# An antibody Fv against a bacterial DUF1653 domain-containing protein

The starting design was an antibody Fv, made of heavy (HC) and light (LC) chain variable domains, placed against a bacterial DUF1653 domain-containing protein. All structures here were predicted, and each effect on binding was a computational judgment of the modelled interface rather than a measurement.

Target: MNEEARVTLTLSKKAQMLRPGIYEHYKGKRYKVIGVVRHSETLEELVHYQALYGEYGFWVRPLIMFIENITIDGTSVPRFKYLREK

Starting design: VH: QVQLVQSGGGVVQPRRSLRLSCAASGFTLSDNNMHWVRQAPGKGLEWVAVISPFFGFSYYADSVKGRFTVSRDNSKNTLYLQMNSLRAEDTSVYYCARMPKGGFFGFPSGRDSGTWGQGTLVTVSS VL: QPVLTQPPSASGSPGQRVTISCSGSSSNDNILGWNWYQQLPGTAPKLLIYSKNKRPSGVPDRFSGSKSGTSASLAISGLQSEDEAVYYCAAAYASVIIITVFGGGTKLTVL

In silico complex, binder last:
Amino acid sequence: MNEEARVTLTLSKKAQMLRPGIYEHYKGKRYKVIGVVRHSETLEELVHYQALYGEYGFWVRPLIMFIENITIDGTSVPRFKYLREK
Amino acid sequence: QVQLVQSGGGVVQPRRSLRLSCAASGFTLSDNNMHWVRQAPGKGLEWVAVISPFFGFSYYADSVKGRFTVSRDNSKNTLYLQMNSLRAEDTSVYYCARMPKGGFFGFPSGRDSGTWGQGTLVTVSS
Amino acid sequence: QPVLTQPPSASGSPGQRVTISCSGSSSNDNILGWNWYQQLPGTAPKLLIYSKNKRPSGVPDRFSGSKSGTSASLAISGLQSEDEAVYYCAAAYASVIIITVFGGGTKLTVL
Repeated sequence: MNEEARVTLTLSKKAQMLRPGIYEHYKGKRYKVIGVVRHSETLEELVHYQALYGEYGFWVRPLIMFIENITIDGTSVPRFKYLREK
Repeated sequence: QVQLVQSGGGVVQPRRSLRLSCAASGFTLSDNNMHWVRQAPGKGLEWVAVISPFFGFSYYADSVKGRFTVSRDNSKNTLYLQMNSLRAEDTSVYYCARMPKGGFFGFPSGRDSGTWGQGTLVTVSS
Repeated sequence: QPVLTQPPSASGSPGQRVTISCSGSSSNDNILGWNWYQQLPGTAPKLLIYSKNKRPSGVPDRFSGSKSGTSASLAISGLQSEDEAVYYCAAAYASVIIITVFGGGTKLTVL
């Protein structure tokens, strides 16, 4: 019926470079990154992660916002720093 | 009658800033991917930036990343391009546009998804 | 992200058929659709073809699009002098977000 519906979607290179595992937000809290998903209506890539504090909730955030660097005291650091696989 | 009306261009010196406006009528900006596309004199079309529907996340071509910011004001149904640290190579006609997403999601009308603003010339010169 | 390659120029005589090619990457991965734009000098681009082969309302049926493998084609039959313009292929591409990639454009000369 719709030939464009046969589009093969792969993750972007930025998404493929995101390692699953434990990350630390620059404010110190930790998260388990499960992987990258796409929003079904917009196709935006979203990081799927779990907070490792409080209620241990599951969240998504746009990939670009997850992987960006921020400036703290003149130094560029990751917003979420990879710590380890497990 | 779907329409995009642009404003805000002009001649500016290098390293200065300029903000372009793109007012939409006949459709809701926040329901659409909205793009900025530029064309240097005598050159082809270059995609610059997009802002996504609803949450308004943006993404940029490498040539403008860190210098340009797309935003929108939903109460005015108006799209903006903030251009900072302008360079001579940014000299272009700038278009705002709603462009087709393809057939993956079902099909927006070609009329509704093929709307471009009239273009705004930005000249960056000493 | 694909690079779309078009011939820089094309020509034809009135009444004839001209085909403009657009070659993409080695696969159709993440390409959501193919579009074609016509640009007359001093004007904004006008959508001619979307979703590889569909025409917006008001575009004459002598403009047609097709796709074969990783390439797209625009055909203009019954060529007219007012068809002299630059033609761009474009692809909607699923990157981190949906973006548009443009070909370099093909300047069509009539006669």

Numbering is sequential along each chain, and residues without an HC or LC label belong to the target.

The Fv sat over the target stretch from R38 to E45, which includes a loop between strands. From CDR-H2, HC S52 hydrogen-bonded to E44, while HC F57 and HC Y59 covered the helical patch around I64 and M65. From CDR-H3, HC F104 lay against V7, L9 and L43. CDR-L1 followed the loop from T8 to T10, and CDR-L3 touched R38, E45 and the surface formed by K14, L63 and I64.

## HC N33Y

The predicted effect of HC N33Y was positive. The asparagine in CDR-H1 had made no lasting contact, whereas the tyrosine lay against E44 and hydrogen-bonded to it. HC F55 also gained contact with P62. The longer side chain probably helped by spanning a gap, offering both a ring for packing and a hydroxyl for polar partners. This mutant became the best design so far.

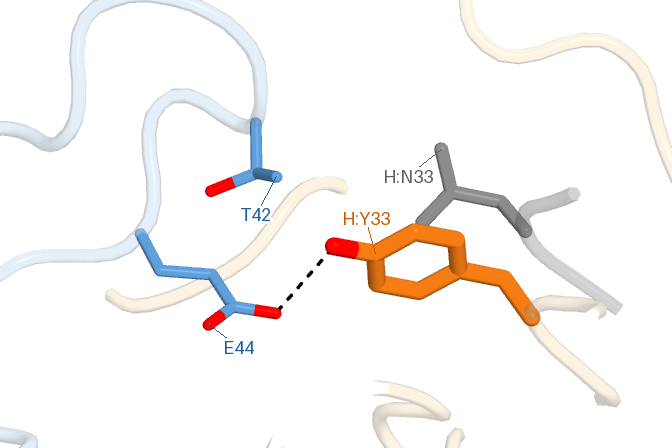
HC N33Y near T42 and E44, with the old side chain in gray, the new one in orange and target residues in blue. Only one of the repeated predictions is pictured each time, with dashes for its possible hydrogen bonds; the description keeps to bonds found in a majority of the models.

## HC F55M + HC Y59G + LC S95T

The mutant HC F55M + HC Y59G + LC S95T was far less likely to bind, by the model, and was dropped. It could not be placed reliably on the target. Previously, HC F55 had covered L46 and P62, HC Y59 had rested on K14 and I64, and LC S95 had formed a backbone hydrogen bond to R38. Removing both CDR-H2 rings may have cost too much packing, although the threonine could also have contributed.

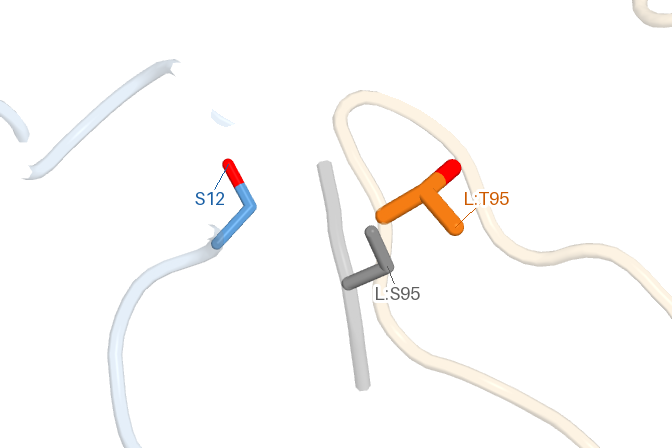
LC S95T beside target residue S12.

## HC F55W + HC G103K

HC F55W + HC G103K was predicted to be damaging and was not kept. The tryptophan lay against H39 instead of L46 and P62, and the lysine in CDR-H3 packed on E4, which the glycine had only grazed. HC Y33 and HC F57 both lost E44, while HC Y33 and HC K101 gained hydrogen bonds to the backbone of T42 and E41, respectively. The larger ring may have fitted the L46 and P62 surface poorly, but its effect was not separated from that of the lysine.

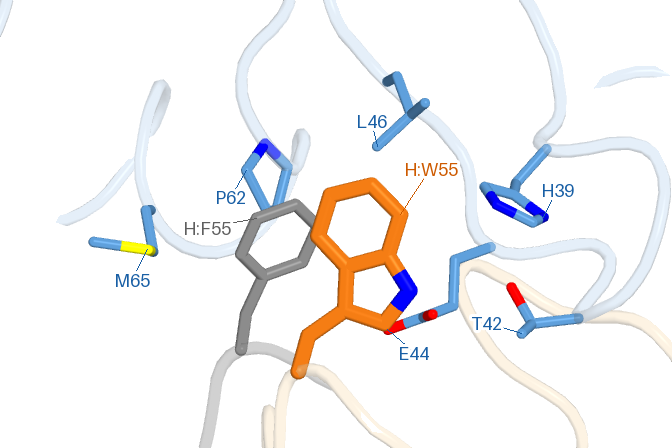
HC F55W with H39, T42, E44, L46, P62 and M65.

## HC Y59N + LC L32V

For HC Y59N + LC L32V, the predicted effect was negative, so neither mutation was carried forward. The asparagine kept none of the tyrosine's packing on K14 and I64. In CDR-L1, the valine retained L43 and added L9. HC Y33 again moved from E44 to the T42 backbone, HC F57 lost E44, and HC P53 met T42. Uncovering K14 and I64 seemed the likelier cost, since the LC position kept its hydrophobic partner.

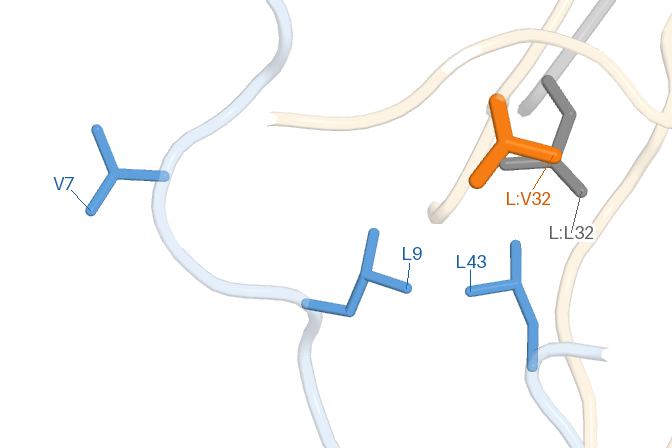
LC L32V with V7, L9 and L43.

## HC Y33R + HC F55L

HC Y33R + HC F55L was predicted to be severely damaging and was discarded. With no dependable pose, the new contacts were unknown. The mutations removed the tyrosine that had engaged E44 and the ring that had covered L46 and P62. Arginine might seem a natural partner for a glutamate, but any charge attraction was evidently not enough in this combination.

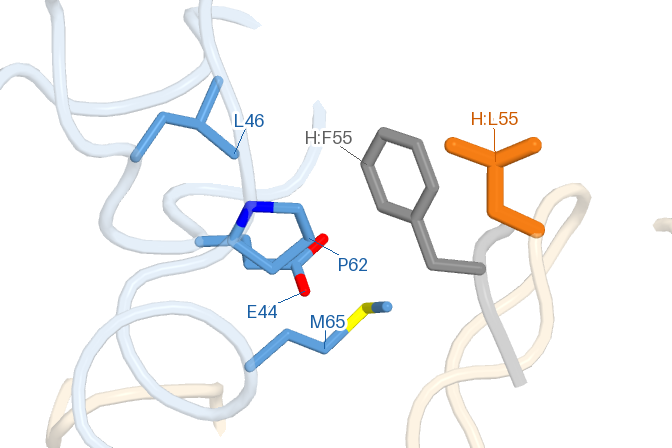
HC F55L with E44, L46, P62 and M65.

## HC F57S + HC F105R + HC S109P

HC F57S + HC F105R + HC S109P was predicted to be advantageous and became the best design so far. HC F57 had packed on E44, P62, I64 and M65; the serine instead hydrogen-bonded to E44. In CDR-H3, the arginine lay against V7, where the phenylalanine had by then only brushed E4. HC position 109 had no stable contact before or after. LC I97 gained I64, while HC Y33 lost E44 and HC F104 lost V7.

A small hydroxyl may have suited the E44 carboxylate better than a ring did, and proline may have stiffened CDR-H3. None of the mutations was tested alone, so the credit belonged to the set.

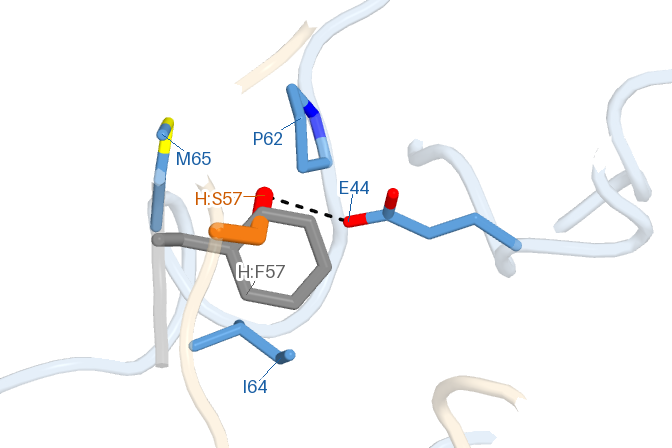
HC F57S with E44, P62, I64 and M65.

## LC N30G + LC S51N

LC N30G + LC S51N was predicted to be tolerated, but it offered no gain and was not adopted. LC N30 had packed on L9 and hydrogen-bonded to both the side chain and backbone of T10, whereas the glycine only skimmed R6 and L9. LC position 51, in CDR-L2, made no steady contact in either form. New packing of HC Y33 and HC P53 on T42, and of HC F104 on R6, may have compensated. Alternatively, the T10 bonds may have contributed little.

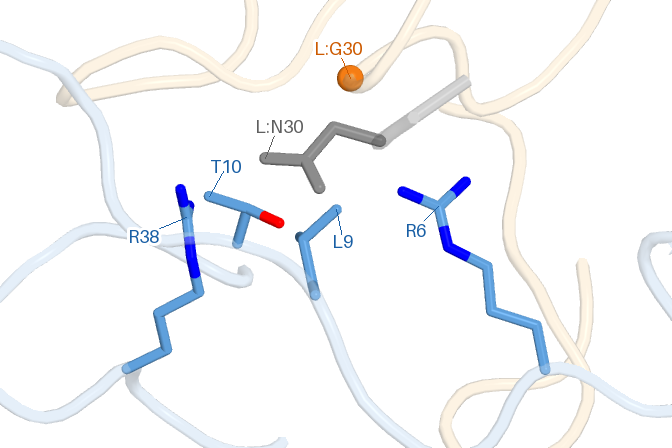
LC N30G with R6, L9, T10 and R38.

## HC F104Q + HC R105W + LC A94D

The predicted effect of HC F104Q + HC R105W + LC A94D was strongly negative, and the mutant was set aside. The model found no trustworthy pose. HC F104 had covered L9 and L43, HC R105 had touched V7, and LC A94 had made a backbone hydrogen bond to R38. Polar glutamine was plausibly a poor match for the leucines, though the bulky tryptophan or the new charge in CDR-L3 could also have been responsible.

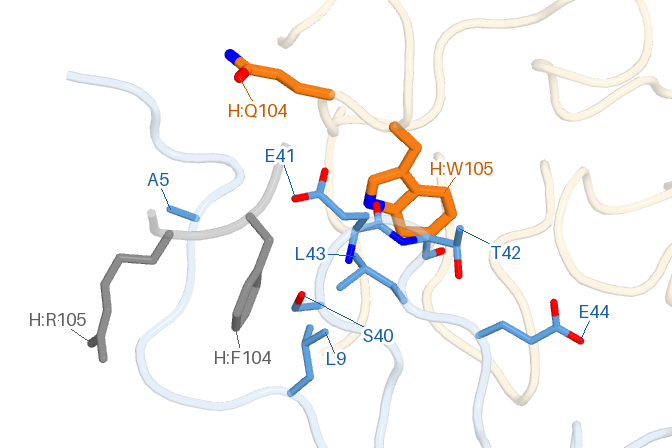
HC R105W and HC F104Q laid onto the earlier design's pose, with A5, L9 and S40 through E44.

## HC Y33L + HC S52R + HC F107W

By the model, HC Y33L + HC S52R + HC F107W was much less likely to bind, and it went no further. Its placement was too uncertain to assign contacts. HC Y33 had hydrogen-bonded to the T42 backbone, HC S52 had bonded to E44, and HC F107 had rested on S40. Leucine cannot make the tyrosine's side-chain hydrogen bond, and the other substitutions added bulk that may have crowded this loop.

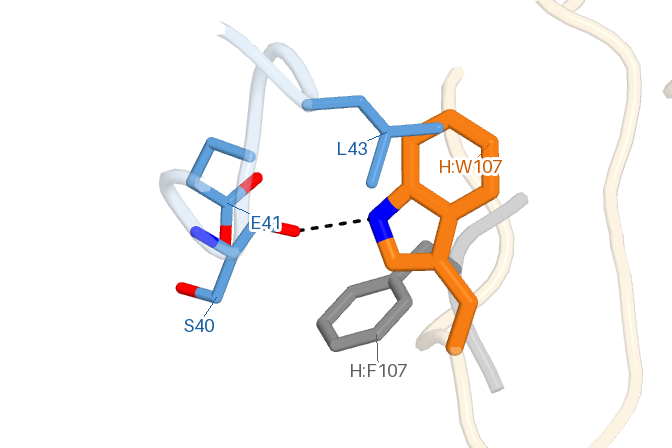
HC F107W with S40, E41 and L43.

## HC S52P + HC S57A + LC A94K

HC S52P + HC S57A + LC A94K was predicted to be highly damaging and was rejected. No convincing pose emerged. Both serines had hydrogen-bonded to E44, and neither replacement carried a hydroxyl, so the carboxylate may have been left without partners. Proline could also have distorted CDR-H2, and the lysine put a positive charge where LC A94 had bonded to R38.

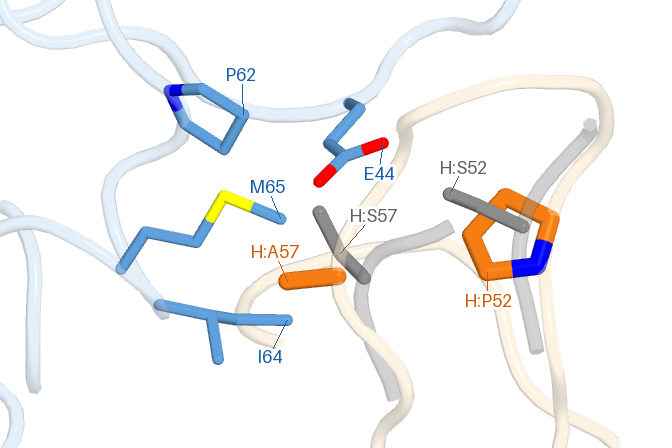
HC S57A and HC S52P laid onto the earlier design's pose, with E44, P62, I64 and M65.

## HC P53G + HC F54Y

With HC P53G + HC F54Y, the predicted effect was neutral, and the best design so far was unchanged. Neither proline nor glycine at HC position 53 held a stable contact. The tyrosine touched T42 more lightly than the phenylalanine had, and HC F104 regained V7. This part of CDR-H2 appeared to have some latitude.

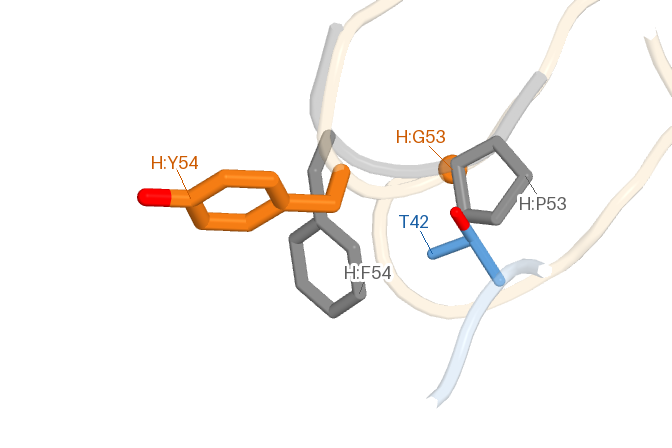
HC F54Y and HC P53G beside T42.

## HC G103R + LC I97V

The HC G103R + LC I97V mutant was more likely to bind, by the model, and became the best design so far. The arginine packed on E4 in the N-terminal helix, which the glycine had scarcely reached. The shorter valine in CDR-L3 kept E44 but gave up I64. HC Y33 and HC P53 gained packing on T42, while LC K52 lost its salt bridge to E3.

A long, basic side chain might suit the acidic helix, but lysine had also reached E4 in the unfavorable HC F55W + HC G103K mutant. The valine may instead have let the loops settle closer around T42; the contributions were not separated.

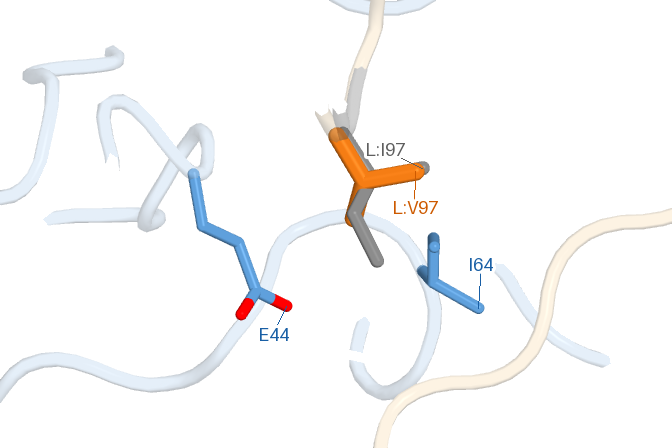
LC I97V with E44 and I64.

## LC V96S

On its own, LC V96S was predicted to be very damaging, and the valine was retained. It had packed against K14, L63 and I64 while its backbone bonded to that of E45. Serine preserved the backbone bond and added a hydrogen bond to E45, but lost the packing. HC Y59 also lost K14 and HC P53 lost T42, although HC S57 gained P62 and HC F107 gained T42. The result suggested that filling this largely nonpolar site mattered much more than an extra polar contact.

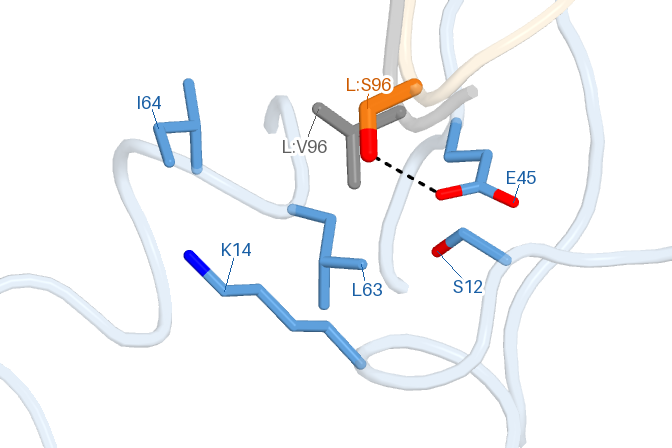
LC V96S with S12, K14, E45, L63 and I64.

## LC Y93W + LC V96S

LC Y93W + LC V96S had a strongly negative predicted effect and was not kept. Neither aromatic residue at LC position 93 made steady contact. The serine hydrogen-bonded to S12 and E45 and lay against E45, but again left K14, L63 and I64. HC Y33 switched from the T42 backbone to E44, which HC F55 and HC Y59 also reached, while HC P53 lost T42 and HC S57 lost I64. Given the previous mutant, losing the valine was probably enough to explain the result.

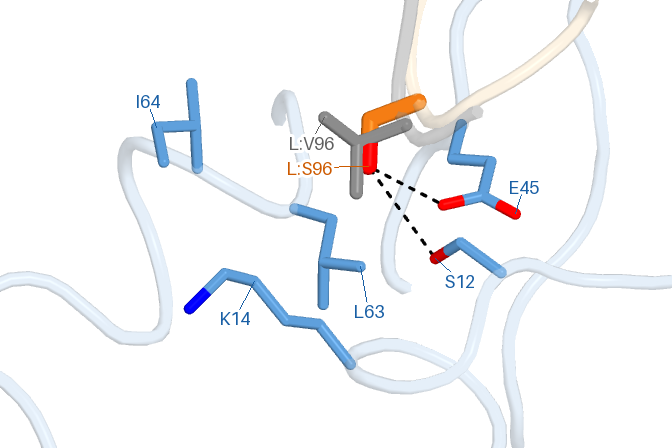
LC V96S, in the mutant also carrying LC Y93W, with S12, K14, E45, L63 and I64.

## HC R111F + LC S95G

HC R111F + LC S95G left the Fv less likely to bind, by the model, and was dropped. HC position 111, in CDR-H3, had no lasting target contact in either form, and the glycine kept the serine's backbone hydrogen bond to R38. The contacts did not explain the decline; a change in loop shape or flexibility was one possibility.

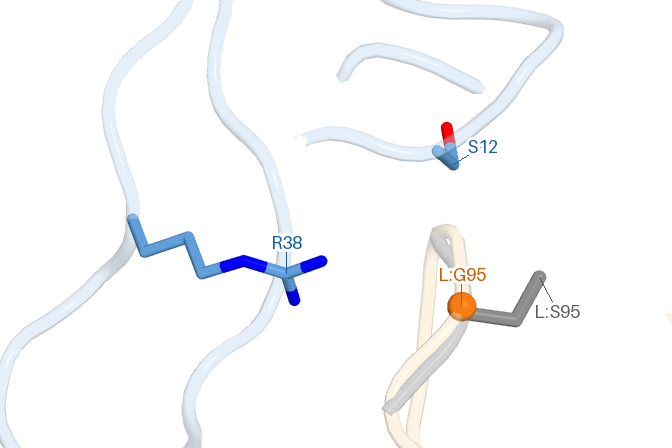
LC S95G with S12 and R38.

## LC D29I + LC I98V

LC D29I + LC I98V was predicted to be tolerated, without an advantage, and was not carried forward. In CDR-L1, isoleucine kept the aspartate's contact with T8 and added T10. In CDR-L3, valine only grazed T42 and L43, where isoleucine had packed on L43. A gain at one site may have balanced a loss at the other, or both may have mattered little.

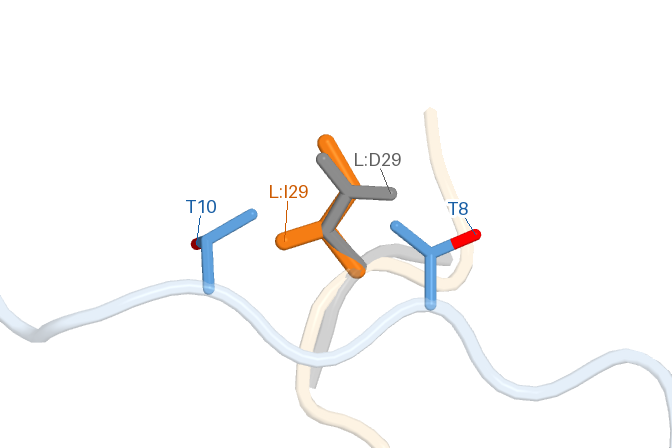
LC D29I with T8 and T10.

## The final design and what the target favors

The best design overall carried HC N33Y + HC F57S + HC G103R + HC F105R + HC S109P + LC I97V. It had a confidently modelled interface and was predicted to be far more likely to bind than the starting Fv.

Final design: VH: QVQLVQSGGGVVQPRRSLRLSCAASGFTLSDNYMHWVRQAPGKGLEWVAVISPFFGSSYYADSVKGRFTVSRDNSKNTLYLQMNSLRAEDTSVYYCARMPKGRFRGFPPGRDSGTWGQGTLVTVSS VL: QPVLTQPPSASGSPGQRVTISCSGSSSNDNILGWNWYQQLPGTAPKLLIYSKNKRPSGVPDRFSGSKSGTSASLAISGLQSEDEAVYYCAAAYASVVIITVFGGGTKLTVL

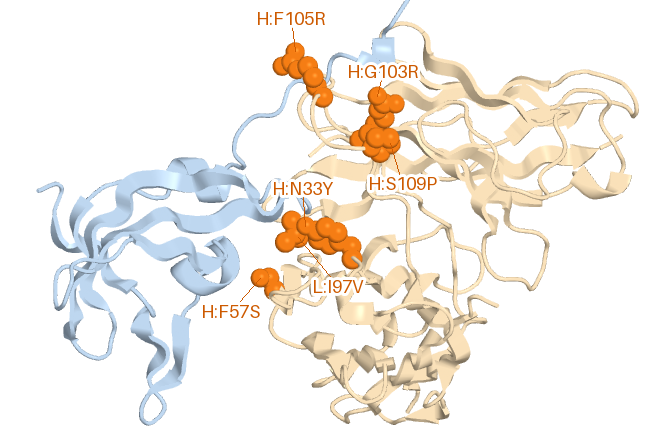
The whole final complex, with the target in pale blue, the binder in pale orange and side chains that differ from the start as orange spheres.

The predictions favored hydroxyl-bearing residues around T42 and E44: tyrosine at HC position 33, supported by a single mutation, and serines at HC positions 52 and 57. They also favored a nonpolar side chain against K14, L63 and I64, with LC V96 the clearest requirement. Evidence from combined mutations supported keeping HC Y59 on K14 and I64, HC F55 on L46 and P62, and HC F104 on V7, L9 and L43. Arginines at HC positions 103 and 105 belonged to favorable sets, though neither was tested alone. LC positions 29 and 30 and HC positions 53 and 54 appeared more forgiving.

By the model, the main thing to avoid was trading the packing of LC V96 for hydrogen bonds. Combinations that stripped these aromatic contacts, removed the serine partners of E44 or put a charge at LC position 94 were also disfavored.